Editing a minibinder against the bacterial endoribonuclease YoeB

Target sequence (YoeB): MRSIVFDPKAFQQFNTWAIEDKKVYQKIVKLINDILRQPFSGIGKPEPLKSNLSGYWSRRITDEHRLVYRVNDSEIIIISCKFHYDTLGF

Starting binder sequence: DDEYDKFKPAIMIFRYDKKNGKYVVEHFEYIEKEITIQEFKDKVKKRFPDIEYNEDGFGSLTPLNQ

The predicted pose of the binder on its target:
């Protein structure tokens, strides 16, 4: 079973959601659970990202927000859970 | 699948990995049953009474030490 790992930015965003919008927080938790079971398919319209984010995957949290993550053999690394691409330094 | 009536929490215990500068989830338990926020807090406190609330206060309830 893979481990879930949060980059510091994603961890900050996740904790902020728990305070500011419980609905978004709960959606992120639901998505994480599904990613653990099936990293590349399932809820939230999982899609591989291209260009400067090649190798990462996205799932929809809301219309405005995405959960962006990377998968290796042992880990699921969450790098963002706020905004689609602005949180990744475009 | 984002309905307000379906409050299904998860227990997540984090550890800070100083070597890599990341937060690792040491324990993930998705609760499929709907509960209130107070019931969730009571359940966590009962199951993990040894979790210390140091200088991080309540906002850092999951143990960050190993």
């Amino acid at each position: 079973m893979r481990s879930i790992v949060f980059d510091p930015k994603a961890f900050q965003q996740f904790n902020t959601w728990a305070i500011e919008d419980k609905k978004v927080y709960q959606k992120i938790v639901k998505l994480i659970n599904d990613i653990l079971r099936q990293p590349f398919s399932g809820i939230g319209k999982p899609e591989p990202l291209k260009s400067n984010l090649s190798g990462y995957w996205s799932r929809r949290i809301t219309d405005e927000h995405r959960l962006v993550y990377r998968v290796n053999d042992s880990e699921i690394i969450i790098i963002s859970c706020k905004f689609h691409y602005d949180t990744l330094g475009f | 699948d984002d309905e307000y009536d379906k409050f299904k929490p998860a227990i997540m215990i984090f550890r800070y990995d100083k070597k890599n500068g990341k937060y690792v989830v040491e324990h993930f338990e998705y609760i499929e049953k709907e509960i209130t926020i107070q019931e969730f807090k009571d359940k966590v406190k009962k199951r993990f009474p040894d979790i210390e609330y140091n200088e991080d206060g309540f906002g850092s309830l999951t143990p960050l030490n190993q």

The site combines a YoeB strand around Ile4 and Phe6 with neighboring helices bearing Phe11, Phe14, Tyr25 and Val29. The binder's second strand pairs with that target strand through backbone hydrogen bonds from Tyr23 and Val25.

All structures here, and all gains, losses and neutral effects, are computed estimates rather than measurements. Each trial edits the current lead, the best design so far, and its edits carry forward only if it takes that place.

Trial 1. Q: What does p.Lys22Val do in the binder's second strand? A: The variant is predicted to bind more weakly. Binder Lys22 lies against target Val5 and forms a salt bridge with target Asp7. Losing that charge is a plausible cause, though the variant cannot be placed reliably on YoeB.

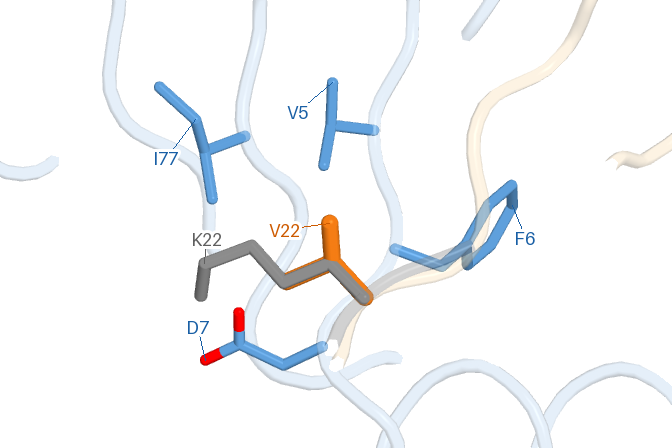
Close-up of p.Lys22Val, with the old side chain gray, the new one orange, and target Val5, Phe6, Asp7 and Ile77 blue. Only one of the repeated predictions is pictured each time, with dashes for its possible hydrogen bonds; the discussion ignores those that don't recur across predictions.

Trial 2. Q: How do p.Ala10Tyr (first strand) and p.Val24Ala (second strand) fare together? A: Predicted binding weakens. Originally Ala10 grazes target Val29, and Val24 grazes target Ile4 and Val5. With two edits and no dependable model of the complex, the cause is unclear.

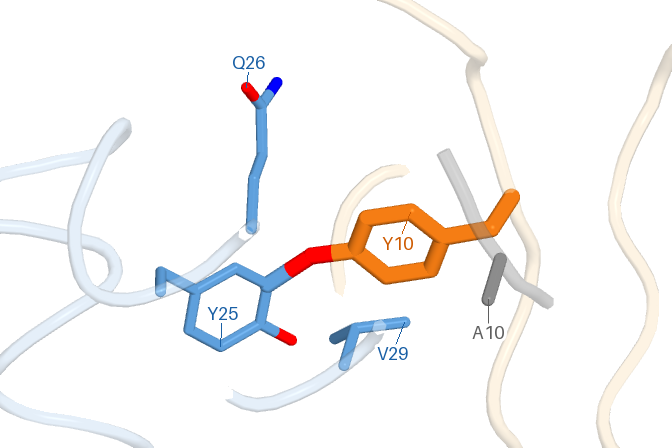
The p.Ala10Tyr edit beside target Tyr25, Gln26 and Val29.

Trial 3. Q: What follows from p.Ser60Leu in the third strand? A: This design is predicted to bind more tightly and becomes the current lead. Serine has no stable contact, whereas leucine reaches target Phe14, Asn15 and Ala18, probably burying more nonpolar surface. Binder Ala10 also settles against target Val29, and binder Phe58 against target Ala18.

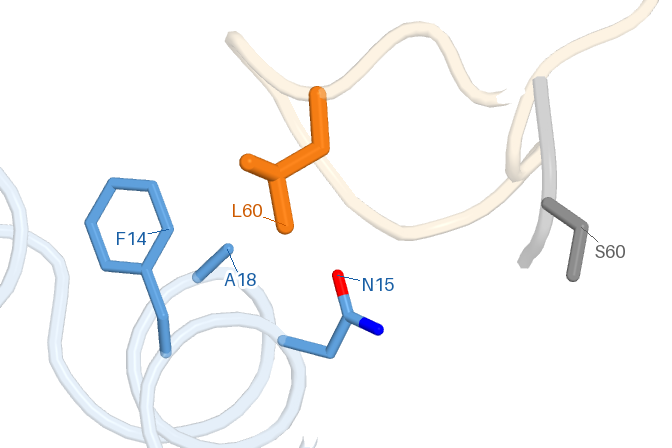
The p.Ser60Leu edit near target Phe14, Asn15 and Ala18, with the old binder overlaid on the new pose.

Trial 4. Q: What does p.Lys22Gln do in the second strand? A: The variant is predicted to bind far more weakly. Glutamine still touches target Val5, but a hydrogen bond replaces the salt bridge to Asp7. Binder Met12 also loses target Phe6, and binder Phe58 loses target Tyr25. Both uncharged replacements suggest that the positive charge matters.

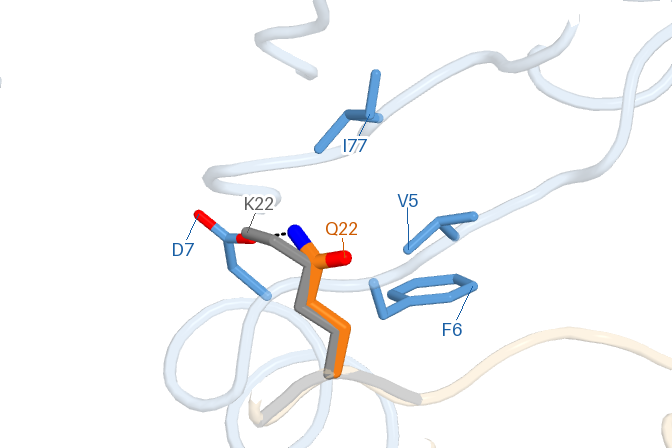
The p.Lys22Gln edit with target Val5, Phe6, Asp7 and Ile77.

Trial 5. Q: And p.Tyr30Leu, farther along that strand? A: Predicted to bind more tightly, it becomes the current lead. Tyrosine rests against target Val29, while leucine meets target Asn33, and binder Phe28 gains target Ile4. The smaller side chain may let the strand settle better against the helix.

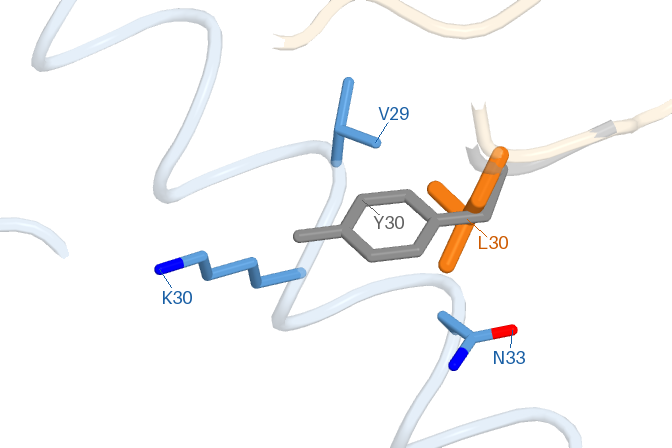
The p.Tyr30Leu edit beside target Val29, Lys30 and Asn33.

Trial 6. Q: What happens with p.Phe58Asn in the third strand? A: Binding is predicted to weaken. The ring lies against target Ala18 and Lys22; asparagine keeps Ala18 and hydrogen-bonds to its backbone, but leaves Lys22. Binder Phe7 loses target Lys22 and Tyr25, and binder Ala10 loses its backbone hydrogen bond to Tyr25. The new polar contact apparently cannot offset these losses.

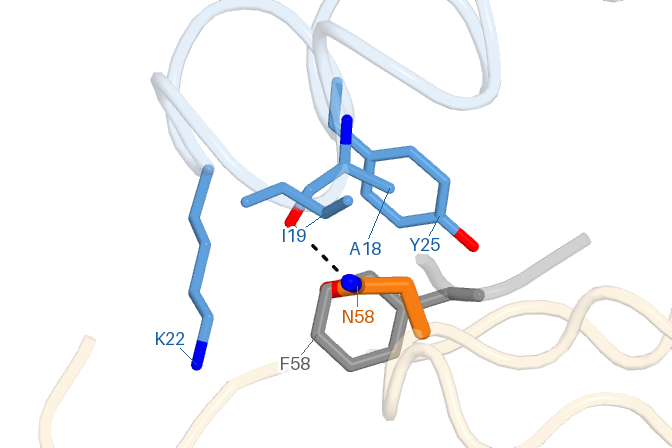
The p.Phe58Asn edit with target Ala18, Ile19, Lys22 and Tyr25.

Trial 7. Q: What does p.Gln66Asp do at the binder's C-terminus? A: Predicted binding is about the same, so the edit is not kept. Neither residue holds on to the target, which probably leaves the added charge without a partner.

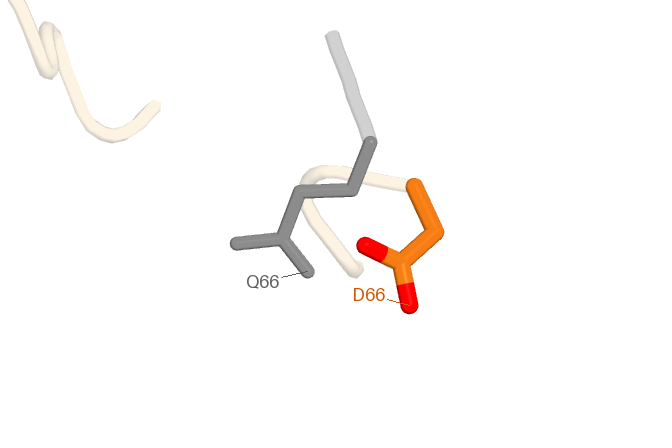
The p.Gln66Asp edit, with no target residue near enough to draw.

Trial 8. Q: How do p.Leu30Tyr and p.Leu60Ser in the strands fare with p.Ile37Leu in the helix? A: The combination is predicted to bind far more weakly. Tyr30 touches target Val29 as well as Asn33, while positions 37 and 60 show no lasting contact before or after in this comparison. Binder Phe7 and Ala10 lose the same contacts as in trial 6. Undoing two favorable edits is the likely cause, though no single edit is isolated.

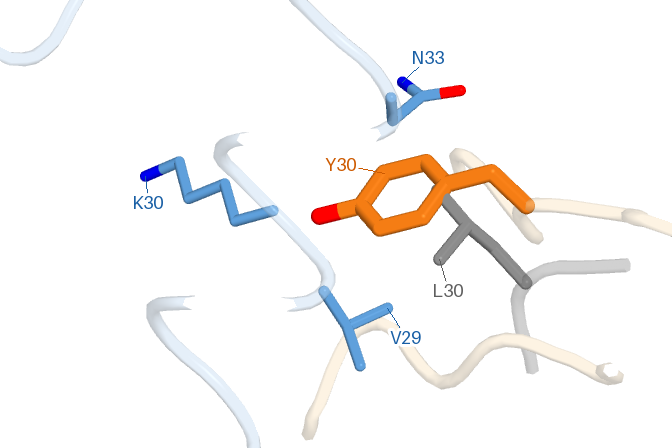
The p.Leu30Tyr edit beside target Val29, Lys30 and Asn33.

Trial 9. Q: What about p.Phe14Ile in the first strand? A: Weaker binding is predicted. The binder's ring nestles among target Phe6, Phe11 and Phe14, whereas isoleucine reaches only Phe11. Binder Phe7 and Ala10 again lose contacts. This aromatic cluster seems to need a ring's breadth as well as hydrophobicity.

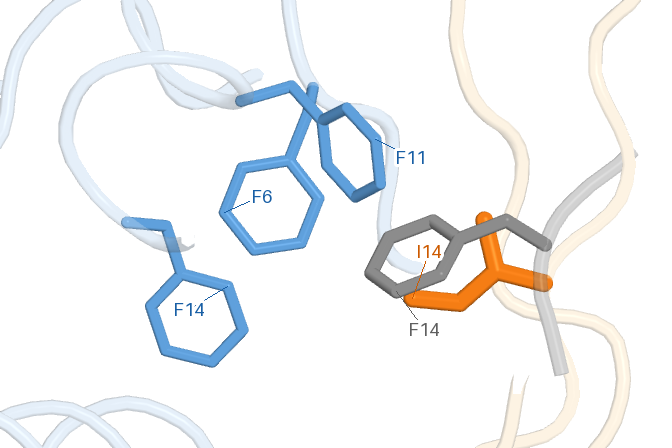
The p.Phe14Ile edit among target Phe6, Phe11 and Phe14.

Trial 10. Q: What comes of p.Phe7Tyr in a loop, plus p.Thr62Val and p.Pro63Lys in the third strand? A: The result is predicted to bind more tightly and becomes the current lead. Tyr7 preserves the contacts with target Lys22 and Tyr25, and position 63 stays unengaged. Val62 and binder Leu60 newly reach target Phe11, while binder Phe58 leaves target Ala18 and Lys22. Nonpolar cover for Phe11 may help, but credit belongs to the set.

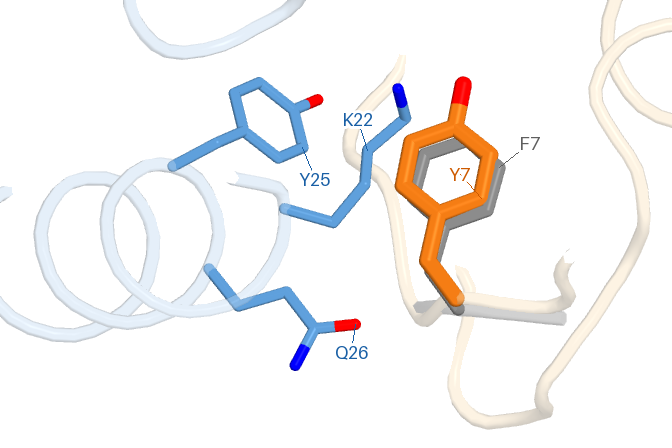
The p.Phe7Tyr edit near target Lys22, Tyr25 and Gln26.

Trial 11. Q: What does p.Phe28Leu do in the second strand? A: This variant is predicted to bind more weakly. Phenylalanine presses against target Ile4, Ile32, Asn33 and Leu36; leucine only brushes the helix, apparently underfilling the space. Binder Tyr7 and Pro9 lose target Tyr25, and Leu60 loses target Phe11, although Phe58 gains target Lys22 and a backbone hydrogen bond with Ala18.

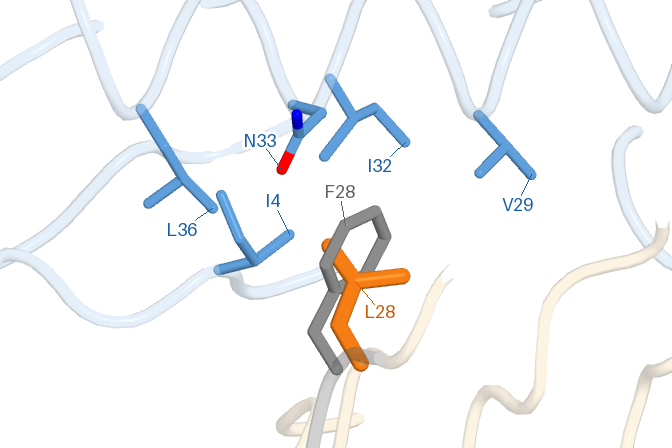
The p.Phe28Leu edit with target Ile4, Val29, Ile32, Asn33 and Leu36.

Trial 12. Q: What if p.Phe28Leu comes with p.Gln66Asp? A: Predicted binding is again weaker than the current lead's. Leu28 sits just as loosely, with the same losses elsewhere, and Asp66 finds no stable partner that might compensate.

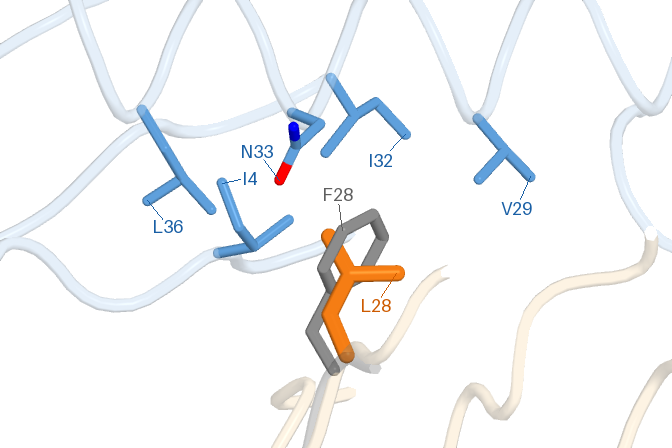
The p.Phe28Leu edit facing target Ile4, Ile32, Asn33 and Leu36.

Trial 13. Q: What if p.Phe28Leu comes with p.Pro9Gln in the first strand? A: The pair is predicted to bind more tightly and joins the current lead. Gln9 gives up proline's contact with target Tyr25, Leu28 rests against target Ile32 and Asn33, and the binder shifts. Its Tyr7 leaves target Lys22 and Tyr25, and its Lys8 loses a hydrogen bond to target Gln26. In exchange, binder Tyr4 meets target Lys30, and binder Glu3 forms a salt bridge with target Arg37, albeit near the like-charged Asp34. Since p.Phe28Leu alone is unfavorable, removing the rigid proline may permit a placement that suits leucine; p.Pro9Gln alone is untested.

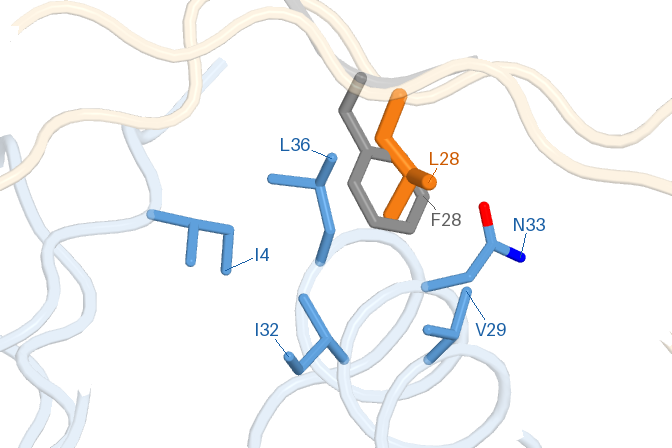
The p.Phe28Leu edit alongside target Ile4, Ile32, Asn33 and Leu36.

Trial 14. Q: How do p.Met12Leu (first strand), p.Gly59Ala (third strand) and p.Gln66Asp fare together? A: Tighter binding is predicted, making this the current lead. Leu12 keeps target Val29 but releases target Phe14, which the binder's own Phe14 picks up. Position 59 stays unengaged. Gln66 by now skims target Gln26; aspartate hydrogen-bonds to it and forms a salt bridge with target Lys22. The earlier shift may have brought these partners within reach, though the edits' contributions cannot be separated.

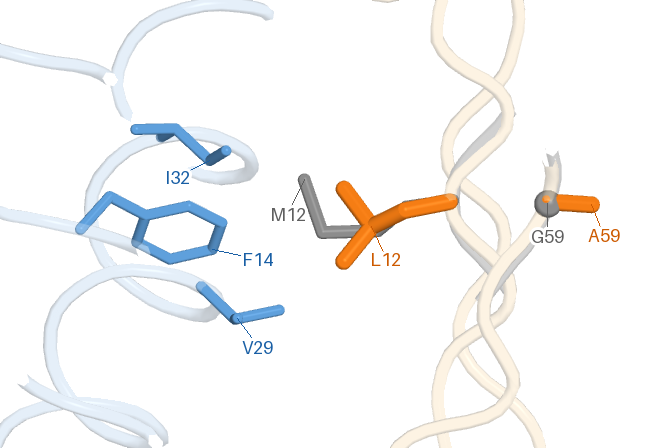
The p.Met12Leu and p.Gly59Ala edits with target Phe14, Val29 and Ile32.

Trial 15. Q: What does p.Tyr23Asn do in the second strand? A: Predicted binding is essentially unchanged, and tyrosine stays. Both residues touch target Phe11 and pair with the backbone of target Phe6, suggesting that this position works mainly through its main chain.

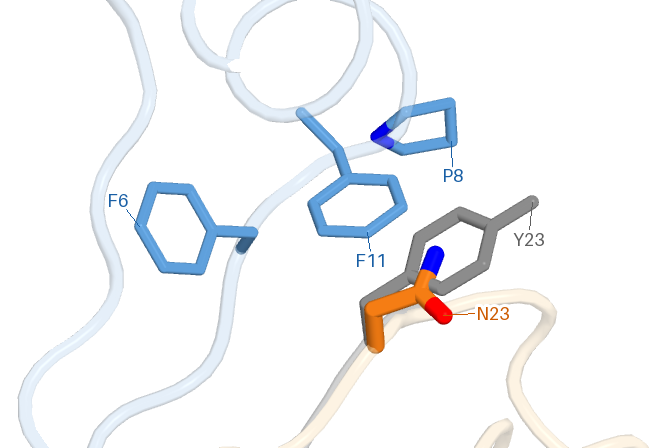
The p.Tyr23Asn edit beside target Phe6, Pro8 and Phe11.

Trial 16. Q: What follows from p.Leu30Met in the second strand, with p.Phe58Pro and p.Ala59Gly in the third? A: The design is predicted to bind more weakly. Met30 keeps target Asn33, and position 59 remains free. Pro58 loses the ring's contact, by now with target Phe11, although binder Tyr23 gains target Pro8. The missing ring may matter, and proline and glycine often destabilize strands, but neither cause is isolated.

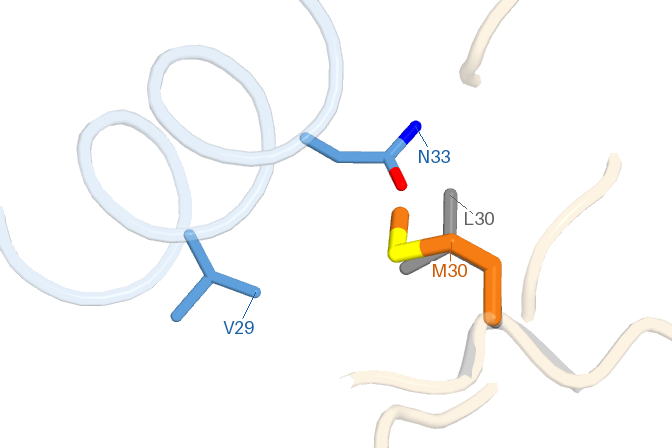
The p.Leu30Met edit near target Val29 and Asn33.

The best design overall comes from trial 14 and is predicted to bind far more tightly than the start, with a confidently modelled interface. It carries p.Phe7Tyr, p.Pro9Gln, p.Met12Leu, p.Phe28Leu, p.Tyr30Leu, p.Gly59Ala, p.Ser60Leu, p.Thr62Val, p.Pro63Lys and p.Gln66Asp.

Final sequence: DDEYDKYKQAILIFRYDKKNGKYVVEHLELIEKEITIQEFKDKVKKRFPDIEYNEDGFALLVKLND

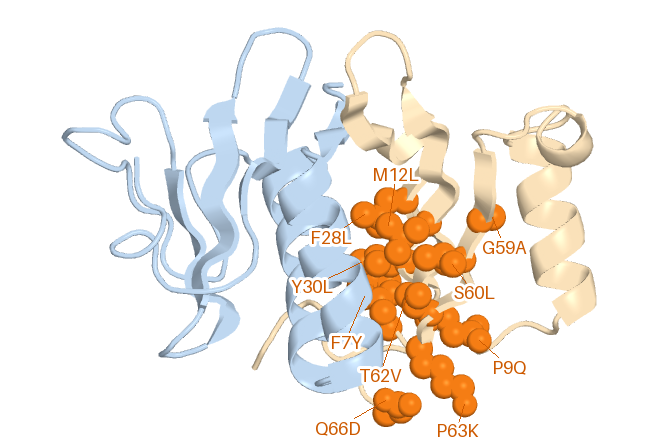
The final complex, with YoeB pale blue, the binder pale orange, and side chains that differ from the start as orange spheres.

Against YoeB, the predictions favor backbone pairing from binder positions 23 and 25 to target Phe6 and Ile4, a positive charge at binder 22 facing target Asp7, and an aromatic ring at binder 14 in the target's phenylalanine cluster. They prefer leucine to tyrosine at binder 30, leucine to serine at 60, and phenylalanine at 58, although Leu60 is not among the final contacts.

In the final model, binder Leu12, Leu28, Leu30, Val62 and Leu64 cover the target helix from Tyr25 to Asn33. Binder Glu3 and Asp66 pair with target Arg37 and Lys22, and binder Tyr4 hydrogen-bonds to target Asp34 and Arg37.

The predictions argue against neutralizing binder Lys22 or removing the rings at binder 14 and 58. Leucine at binder 28 is favored only alongside p.Pro9Gln, so the side chain that suits a position appears to depend on how the whole binder sits.